# Substitutions in an antibody Fv against an anti-sigma factor antagonist

Target, anti-sigma factor antagonist: MPEEVQKVLTFEIERDGNTAVVKCQGRLVAGTTEEFQRKVKLLLPETKVVVVDLAELAYVDSTGLGTLVRLYASARQQGCEFKLLHLGKQLRNVLKMTNLLSVFGETEDHGINIA

Starting Fv, numbered sequentially along each chain: VH: QVQLVQSGAEVKKPGASVKVSCKASGYTFRYYAISWVRQAPGQGLEWMGVIYSNGSTKYAQKLQGRVTMTTDTSTSTAYMELRSLRSDDTAVYYCARADLLGMDVWGQGTTVTVSS VL: DIQMTQSPSSLSASVGDRVTITCRASEDTTQELSWYQQKPGKAPKLLIYAKDFLQTGVPSRFSGSGSGTDFTLTISSLQPEDFATYYCQQGFISMTFGQGTKLEIK

Predicted complex (target, then binder):
Amino acid sequence: MPEEVQKVLTFEIERDGNTAVVKCQGRLVAGTTEEFQRKVKLLLPETKVVVVDLAELAYVDSTGLGTLVRLYASARQQGCEFKLLHLGKQLRNVLKMTNLLSVFGETEDHGINIA
Amino acid sequence: QVQLVQSGAEVKKPGASVKVSCKASGYTFRYYAISWVRQAPGQGLEWMGVIYSNGSTKYAQKLQGRVTMTTDTSTSTAYMELRSLRSDDTAVYYCARADLLGMDVWGQGTTVTVSS
Amino acid sequence: DIQMTQSPSSLSASVGDRVTITCRASEDTTQELSWYQQKPGKAPKLLIYAKDFLQTGVPSRFSGSGSGTDFTLTISSLQPEDFATYYCQQGFISMTFGQGTKLEIK
Repeated sequence: MPEEVQKVLTFEIERDGNTAVVKCQGRLVAGTTEEFQRKVKLLLPETKVVVVDLAELAYVDSTGLGTLVRLYASARQQGCEFKLLHLGKQLRNVLKMTNLLSVFGETEDHGINIA
Repeated sequence: QVQLVQSGAEVKKPGASVKVSCKASGYTFRYYAISWVRQAPGQGLEWMGVIYSNGSTKYAQKLQGRVTMTTDTSTSTAYMELRSLRSDDTAVYYCARADLLGMDVWGQGTTVTVSS
Repeated sequence: DIQMTQSPSSLSASVGDRVTITCRASEDTTQELSWYQQKPGKAPKLLIYAKDFLQTGVPSRFSGSGSGTDFTLTISSLQPEDFATYYCQQGFISMTFGQGTKLEIK
């Protein structure tokens, strides 16, 4: 069987009315993004707000960043609000280096921002 | 409705400066960047720079040192100042609301003519 | 710096034709690319964002595609109002425009 030791991503989806919260753990990188994108994309037509909780996300590469951008685009097309919460130090640094921090916003708290 | 309204046309001499304003309405100003794009007569679009909602800027390399972009969040207005004008700065100057997906709302353009 | 090279620089076509315009990036970064339409005396108009997403209000005859460094704008059946200049732009890493493609009535 193929070895997958360094490419683990898990995520849990919790729904509350018109809002879905996706809590991510592990690594959003090439090899883990496809299932993530597919599952989150299915939420977009059914919800008004999708919140991706990144508090437990350990790492993101350029493929992972591109996946988040494409999900943002998909949500915009369907009138679904797409939010990122709990930007950990690593992700915040990546977004800063790519000039995306001002687009996705910056939050200092660890709570879920649904508005 | 989302709208960007720019200041009126300017005629300047070489060596002068110009400051173009861009007033935004119909959306939450701090959620988007403002990008500036110019177009010389008969030429293509030239990206000049962007100012993000947190006040940080990124300028096109050829304009570095001559351009300053600012915002006034209390009036939802962005400004672009170009200094040490040359005749090849004659162009229509556009502001545009920008996010990572592109520039979805554009101002009407401001013609700046630099002549002696 | 990422350089965007459009091809062709100009193109003549008839109403009803299928038109393809290409854009090549000097580097493979993240696949963020947008397409704009501009008519004389008007501000540009966003057509396609994030490579292949159609902006609201843009007719479905417009489509985008591509991967890596090569991107394509297609107009499936050209209409009289489509004669304009088209620009590509690399998204959030470089913000440079391609040099433009002028689409003219043959």

All structures and binding effects here come from computer prediction, not laboratory measurement.

## Round 1

VH S53 grazes target S102, VL E32 grazes target V69 and R70, and the VL L54 backbone hydrogen-bonds to target Q77. Could you say whether VH S53T with VL E32W/L54Y favours binding?

Prediction: No, the set is unfavourable, and the starting design remains the parent. No reliable pose emerges. The two new aromatics may crowd the interface, but no single substitution can be blamed.

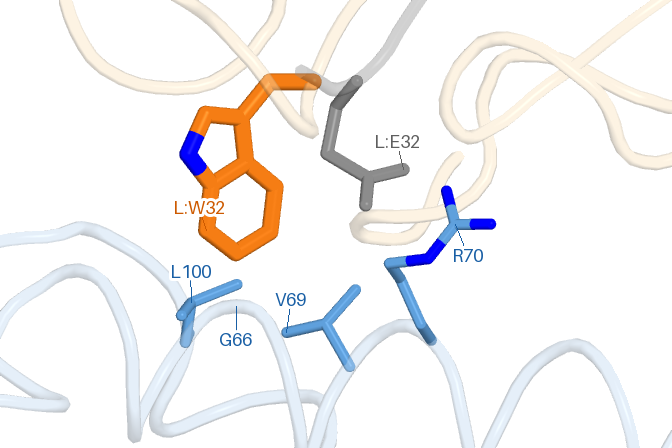
VL E32W near target G66, V69, R70 and L100, with the old side chain gray, the new one orange and the target blue. The close-ups each come from a single predicted structure, whose polar contacts are dashed; the text goes by what most predictions agree on, which may be fewer bonds.

## Round 2

VL D52, in CDR-L2, forms a salt bridge with target R70. Does D52K compromise binding?

Prediction: Yes, binding is compromised, and the parent stays. The variant cannot be placed with confidence. Lysine probably turns attraction into repulsion, especially with VL K51 already near that arginine.

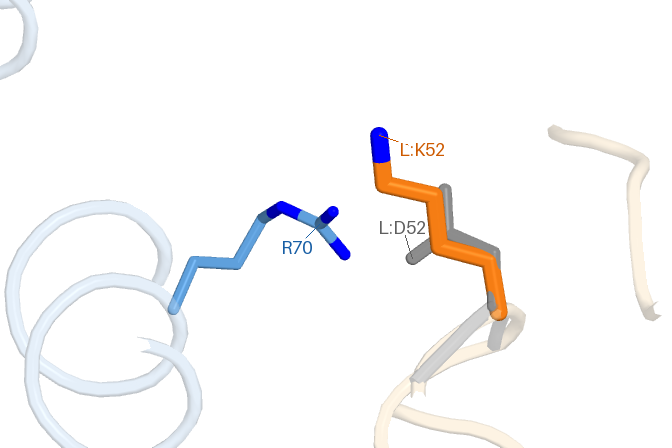
VL D52K overlaid on the parent's pose, beside target R70.

## Round 3

VH D99, in CDR-H3, pairs with the positive charge of target R76. Is D99T favourable or unfavourable for binding?

Prediction: Unfavourable, so it is dropped. The binding geometry becomes uncertain. Threonine cannot form the salt bridge, and VH D104, which also pairs with target R76, apparently does not suffice alone.

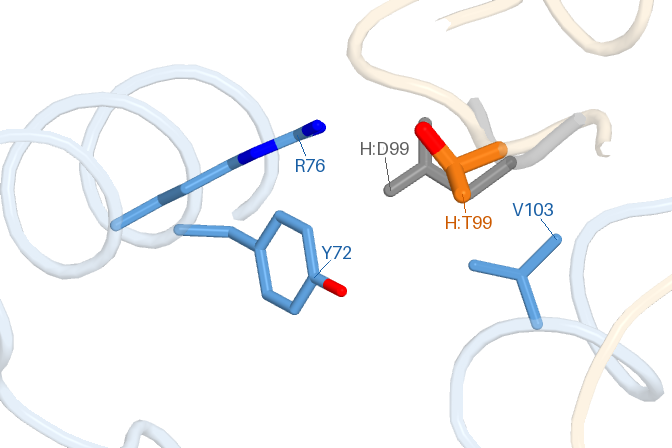
VH D99T overlaid on the parent's pose, near target Y72, R76 and V103.

## Round 4

VL framework residue Y49 rests on target A73, while the backbones of VL A50 and L54 hydrogen-bond to target R70 and Q77, respectively. Could you say whether VL Y49T/A50S/L54E helps binding?

Prediction: No, it hurts, and the parent is kept. No dependable pose is found. Trading a ring and two nonpolar side chains for polar ones may cost packing, though their effects cannot be separated.

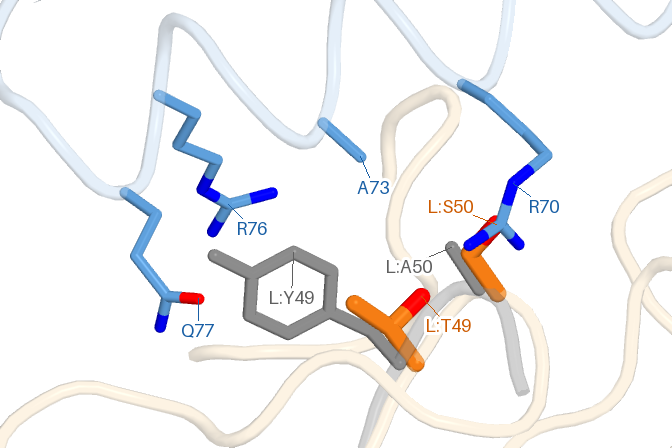
VL Y49T/A50S overlaid on the parent's pose, near target R70, A73, R76 and Q77.

## Round 5

VL F53, in CDR-L2, lies against target A73, S74 and Q77. Does F53Y compromise binding?

Prediction: Yes, binding weakens, and phenylalanine stays. The variant's placement is unclear. Tyrosine adds only a hydroxyl, so the ring may have little spare room against this helix.

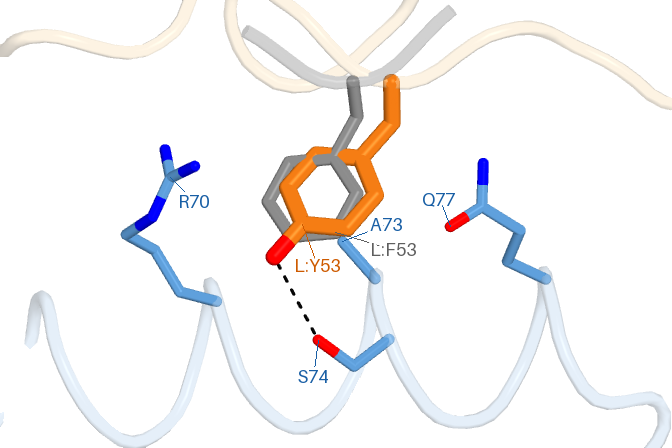
VL F53Y beside target R70, A73, S74 and Q77.

## Round 6

VH Y52 packs against target N99 and S102, VL T30 brushes target S62 and G66, and VL D52 pairs with target R70. Is VH Y52L with VL T30I/D52F favourable or unfavourable?

Prediction: Unfavourable, and none is retained. There is no trustworthy pose. Losing the salt bridge is a plausible cause, consistent with round 2, but the other substitutions may contribute.

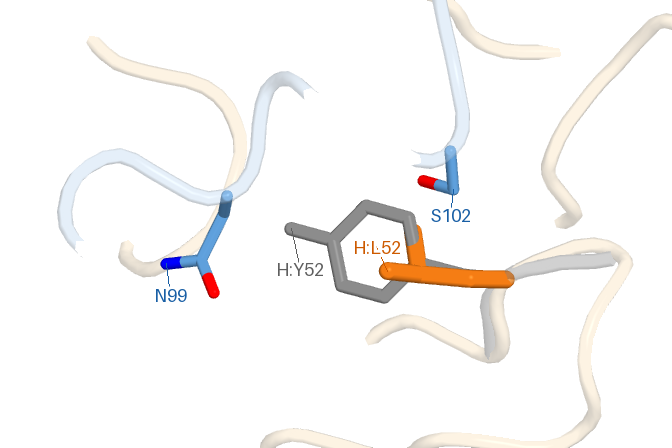
VH Y52L overlaid on the parent's pose, near target N99 and S102.

## Round 7

VH L101, in CDR-H3, nestles against target Y72, A73 and R76. Could you say whether L101R favours binding?

Prediction: No, it is unfavourable and is discarded. The complex is not confidently resolved. Arginine probably fits this leucine's space poorly, and it brings a positive charge near target R76.

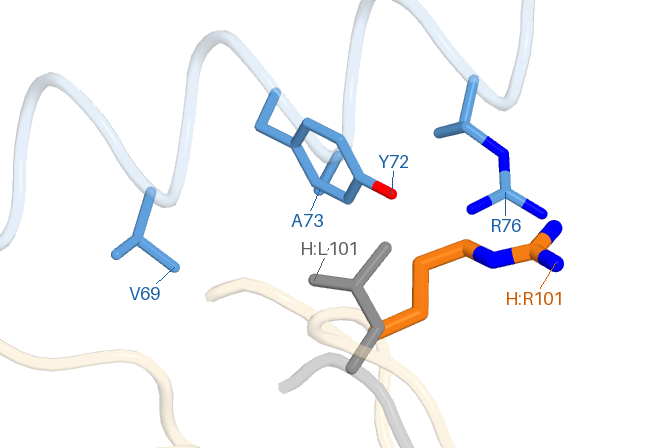
VH L101R beside target V69, Y72, A73 and R76.

## Round 8

VL L54, in CDR-L2, hydrogen-bonds to target Q77 through its backbone. Does L54W compromise binding?

Prediction: Yes, binding suffers, so leucine remains. No convincing pose results, and a backbone contact alone does not explain why. Leucine may support the loop's shape, which would also fit rounds 1 and 4.

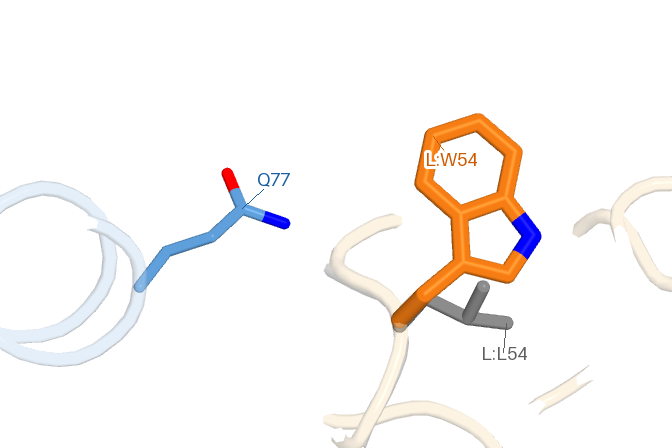
VL L54W near target Q77.

## Round 9

The parent's VH L101 contacts target Y72, A73 and R76. Is L101F favourable or unfavourable?

Prediction: Unfavourable, leaving the parent unchanged. The pose is again uncertain. Being hydrophobic is apparently not enough, and a flat ring may not fit where branched leucine does.

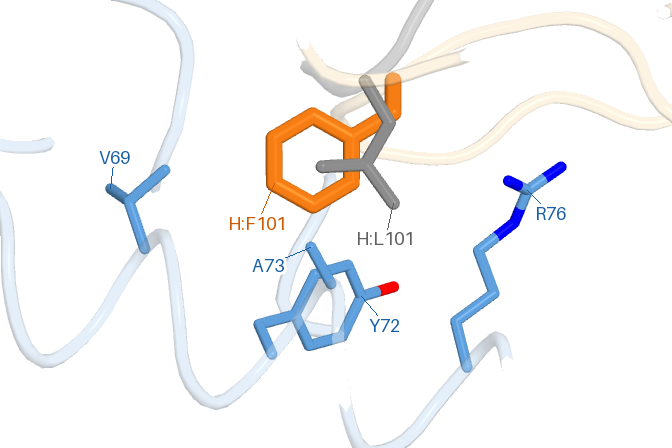
VH L101F among target V69, Y72, A73 and R76.

## Round 10

Glycine at VH 101 removes the side chain that meets target Y72, A73 and R76. Could you say whether L101G benefits binding?

Prediction: No, it is harmful and is not kept. No firm placement emerges. Glycine probably leaves a gap and loosens the loop. Together, the three replacements suggest a site suited to leucine's size and shape.

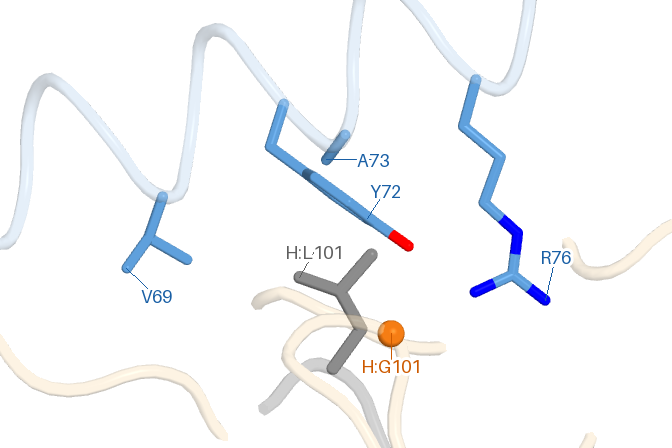
VH L101G facing target V69, Y72, A73 and R76.

## Round 11

VH Y52, in CDR-H2, leans on target N99 and S102. Does Y52N compromise binding?

Prediction: It doesn't; it strengthens binding, and this variant becomes the parent. VH N52 only lightly touches target L101, S102, F104 and G105, while VH L100 loses contact with target V103. These contacts do not explain the gain, although a smaller polar residue may let the target's loop settle more comfortably.

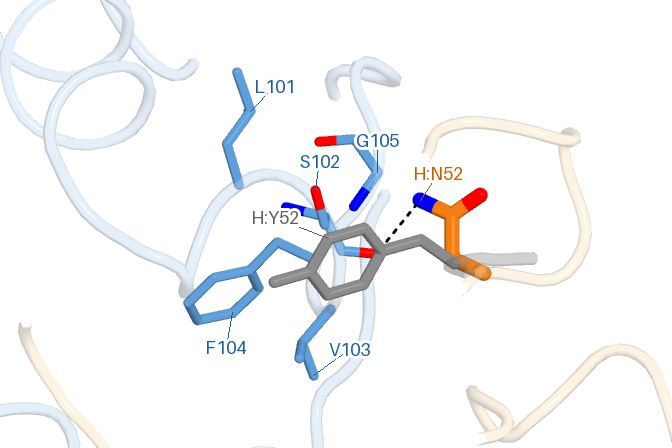
VH Y52N near target L101, S102, V103, F104 and G105, with the old binder overlaid on the new pose.

## Round 12

VL F53 covers target A73, S74 and Q77. Is F53W favourable or unfavourable?

Prediction: Strongly unfavourable, so the parent with VH Y52N stands. The variant has no credible pose. Both tyrosine and tryptophan enlarge the side chain and add a polar group, suggesting a close fit that suits phenylalanine.

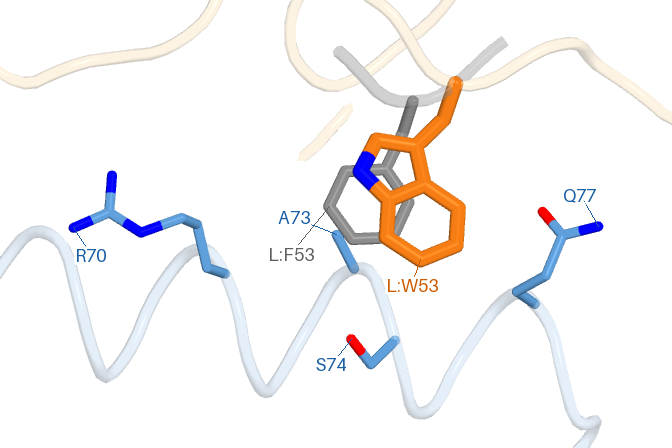
VL F53W beside target R70, A73, S74 and Q77.

## Round 13

VH L100, in CDR-H3, packs against target Y72, L100 and F104. Could you say whether VH L100I favours binding?

Prediction: It is roughly neutral, and the parent is retained. Isoleucine keeps target L100 and contacts target V69 in place of the two aromatics. This greasy patch seems to accept either isomer.

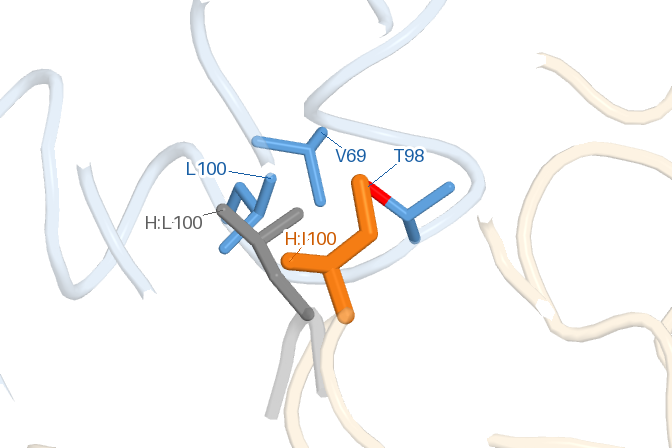
VH L100I near target V69, T98 and L100, with the old binder overlaid on the new pose.

## Round 14

VH L100 sits against target Y72, L100 and F104. In CDR-L1, VL Q31 skims target R70 and VL E32 rests on target V69. Does VH L100I with VL Q31A/E32M compromise binding?

Prediction: It doesn't; it greatly strengthens binding, and all three enter the parent. VH I100 keeps leucine's partners and adds target I114, through both packing and a backbone-to-backbone hydrogen bond. VL A31 packs against target R70, and VL M32 against target V69 and L100.

Elsewhere, VH N52 gains a hydrogen bond to the target V103 backbone, VH K58 moves from target N99 to V103, and VH D99 reaches target A115. VL F92 loses contact with target L100.

Methionine plausibly suits the hydrophobic patch better than charged glutamate, and alanine may allow a closer approach. Since VH L100I alone is neutral, the gain probably needs at least one VL substitution, but none can be credited individually.

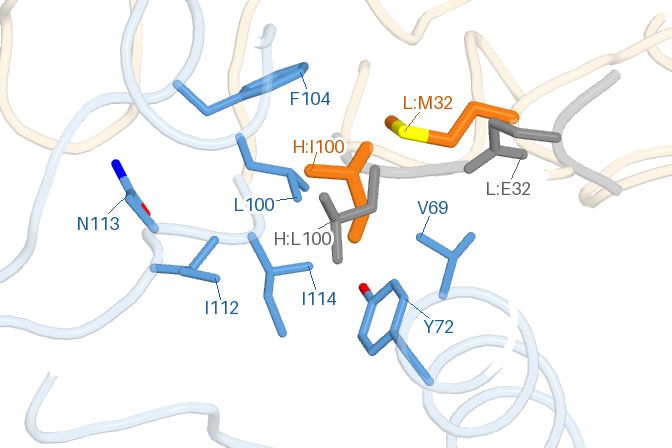
VH L100I and VL E32M with target V69, Y72, L100, F104 and I114.

## Round 15

VH D99 pairs with target R76, hydrogen-bonds to target Y72 and touches target A115. In CDR-L3, VL F92 packs against target L65 and T98 and shares a backbone hydrogen bond with target N99, while VL I93 grazes target M97, T98 and N99. Is VH D99E with VL F92W/I93T favourable or unfavourable?

Prediction: Strongly unfavourable, and the parent is kept. The pose shifts. VH E99 retains only the salt bridge, VL W92 keeps its packing but loses the backbone bond, and VL T93 still only grazes the same residues.

VH I100 gains contact with target V103 but loses its hydrogen bond to target I114, and the VH N52 hydrogen bond and VH K58 packing at target V103 disappear. The longer acid or larger ring may pull these partners out of alignment; their effects are not separated.

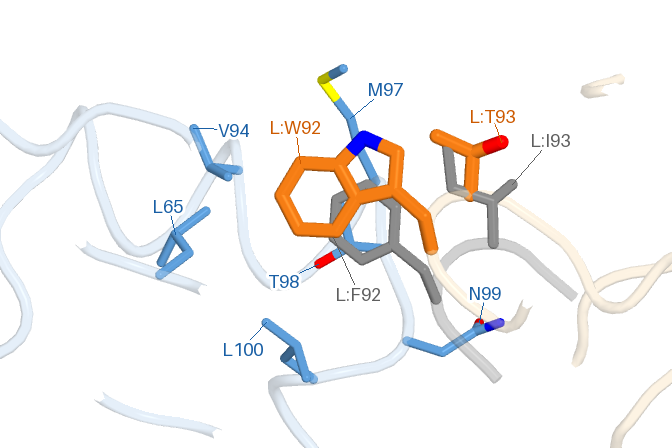
VL F92W/I93T near target L65, M97, T98, N99 and L100.

## The resulting design

The best design, from round 14, carries VH Y52N/L100I and VL Q31A/E32M. It is predicted to bind far better than the start, with moderate confidence in the modelled interface.

Final sequence: VH: QVQLVQSGAEVKKPGASVKVSCKASGYTFRYYAISWVRQAPGQGLEWMGVINSNGSTKYAQKLQGRVTMTTDTSTSTAYMELRSLRSDDTAVYYCARADILGMDVWGQGTTVTVSS VL: DIQMTQSPSSLSASVGDRVTITCRASEDTTAMLSWYQQKPGKAPKLLIYAKDFLQTGVPSRFSGSGSGTDFTLTISSLQPEDFATYYCQQGFISMTFGQGTKLEIK

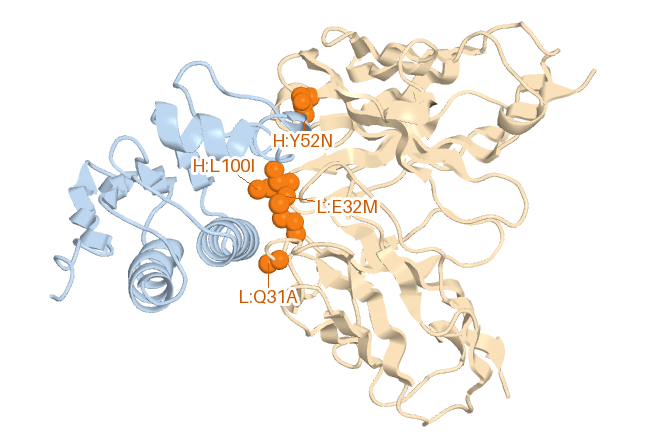
The final complex, with the target pale blue, the binder pale orange and side chains that differ from the start as orange spheres.

## What this target wants

The predictions favour acids facing the target's arginines: VL D52 at target R70, and VH D99 and D104 at target R76. Along the same helix, they favour leucine at VH 101 and phenylalanine at VL 53.

For the hydrophobic patch of target V69, Y72, L100 and F104, they favour leucine or isoleucine at VH 100. Methionine at VL 32 and alanine at VL 31 are supported only as part of a combination. At VH 52, small polar asparagine is preferred to tyrosine. Hydrogen bonds to target Q77, N99, V103 and I114, all involving backbone atoms, appear worth preserving.

The predictions argue against removing the acids at VL 52 or VH 99, putting arginine, phenylalanine or glycine at VH 101, and placing larger side chains at VL 53 or 54.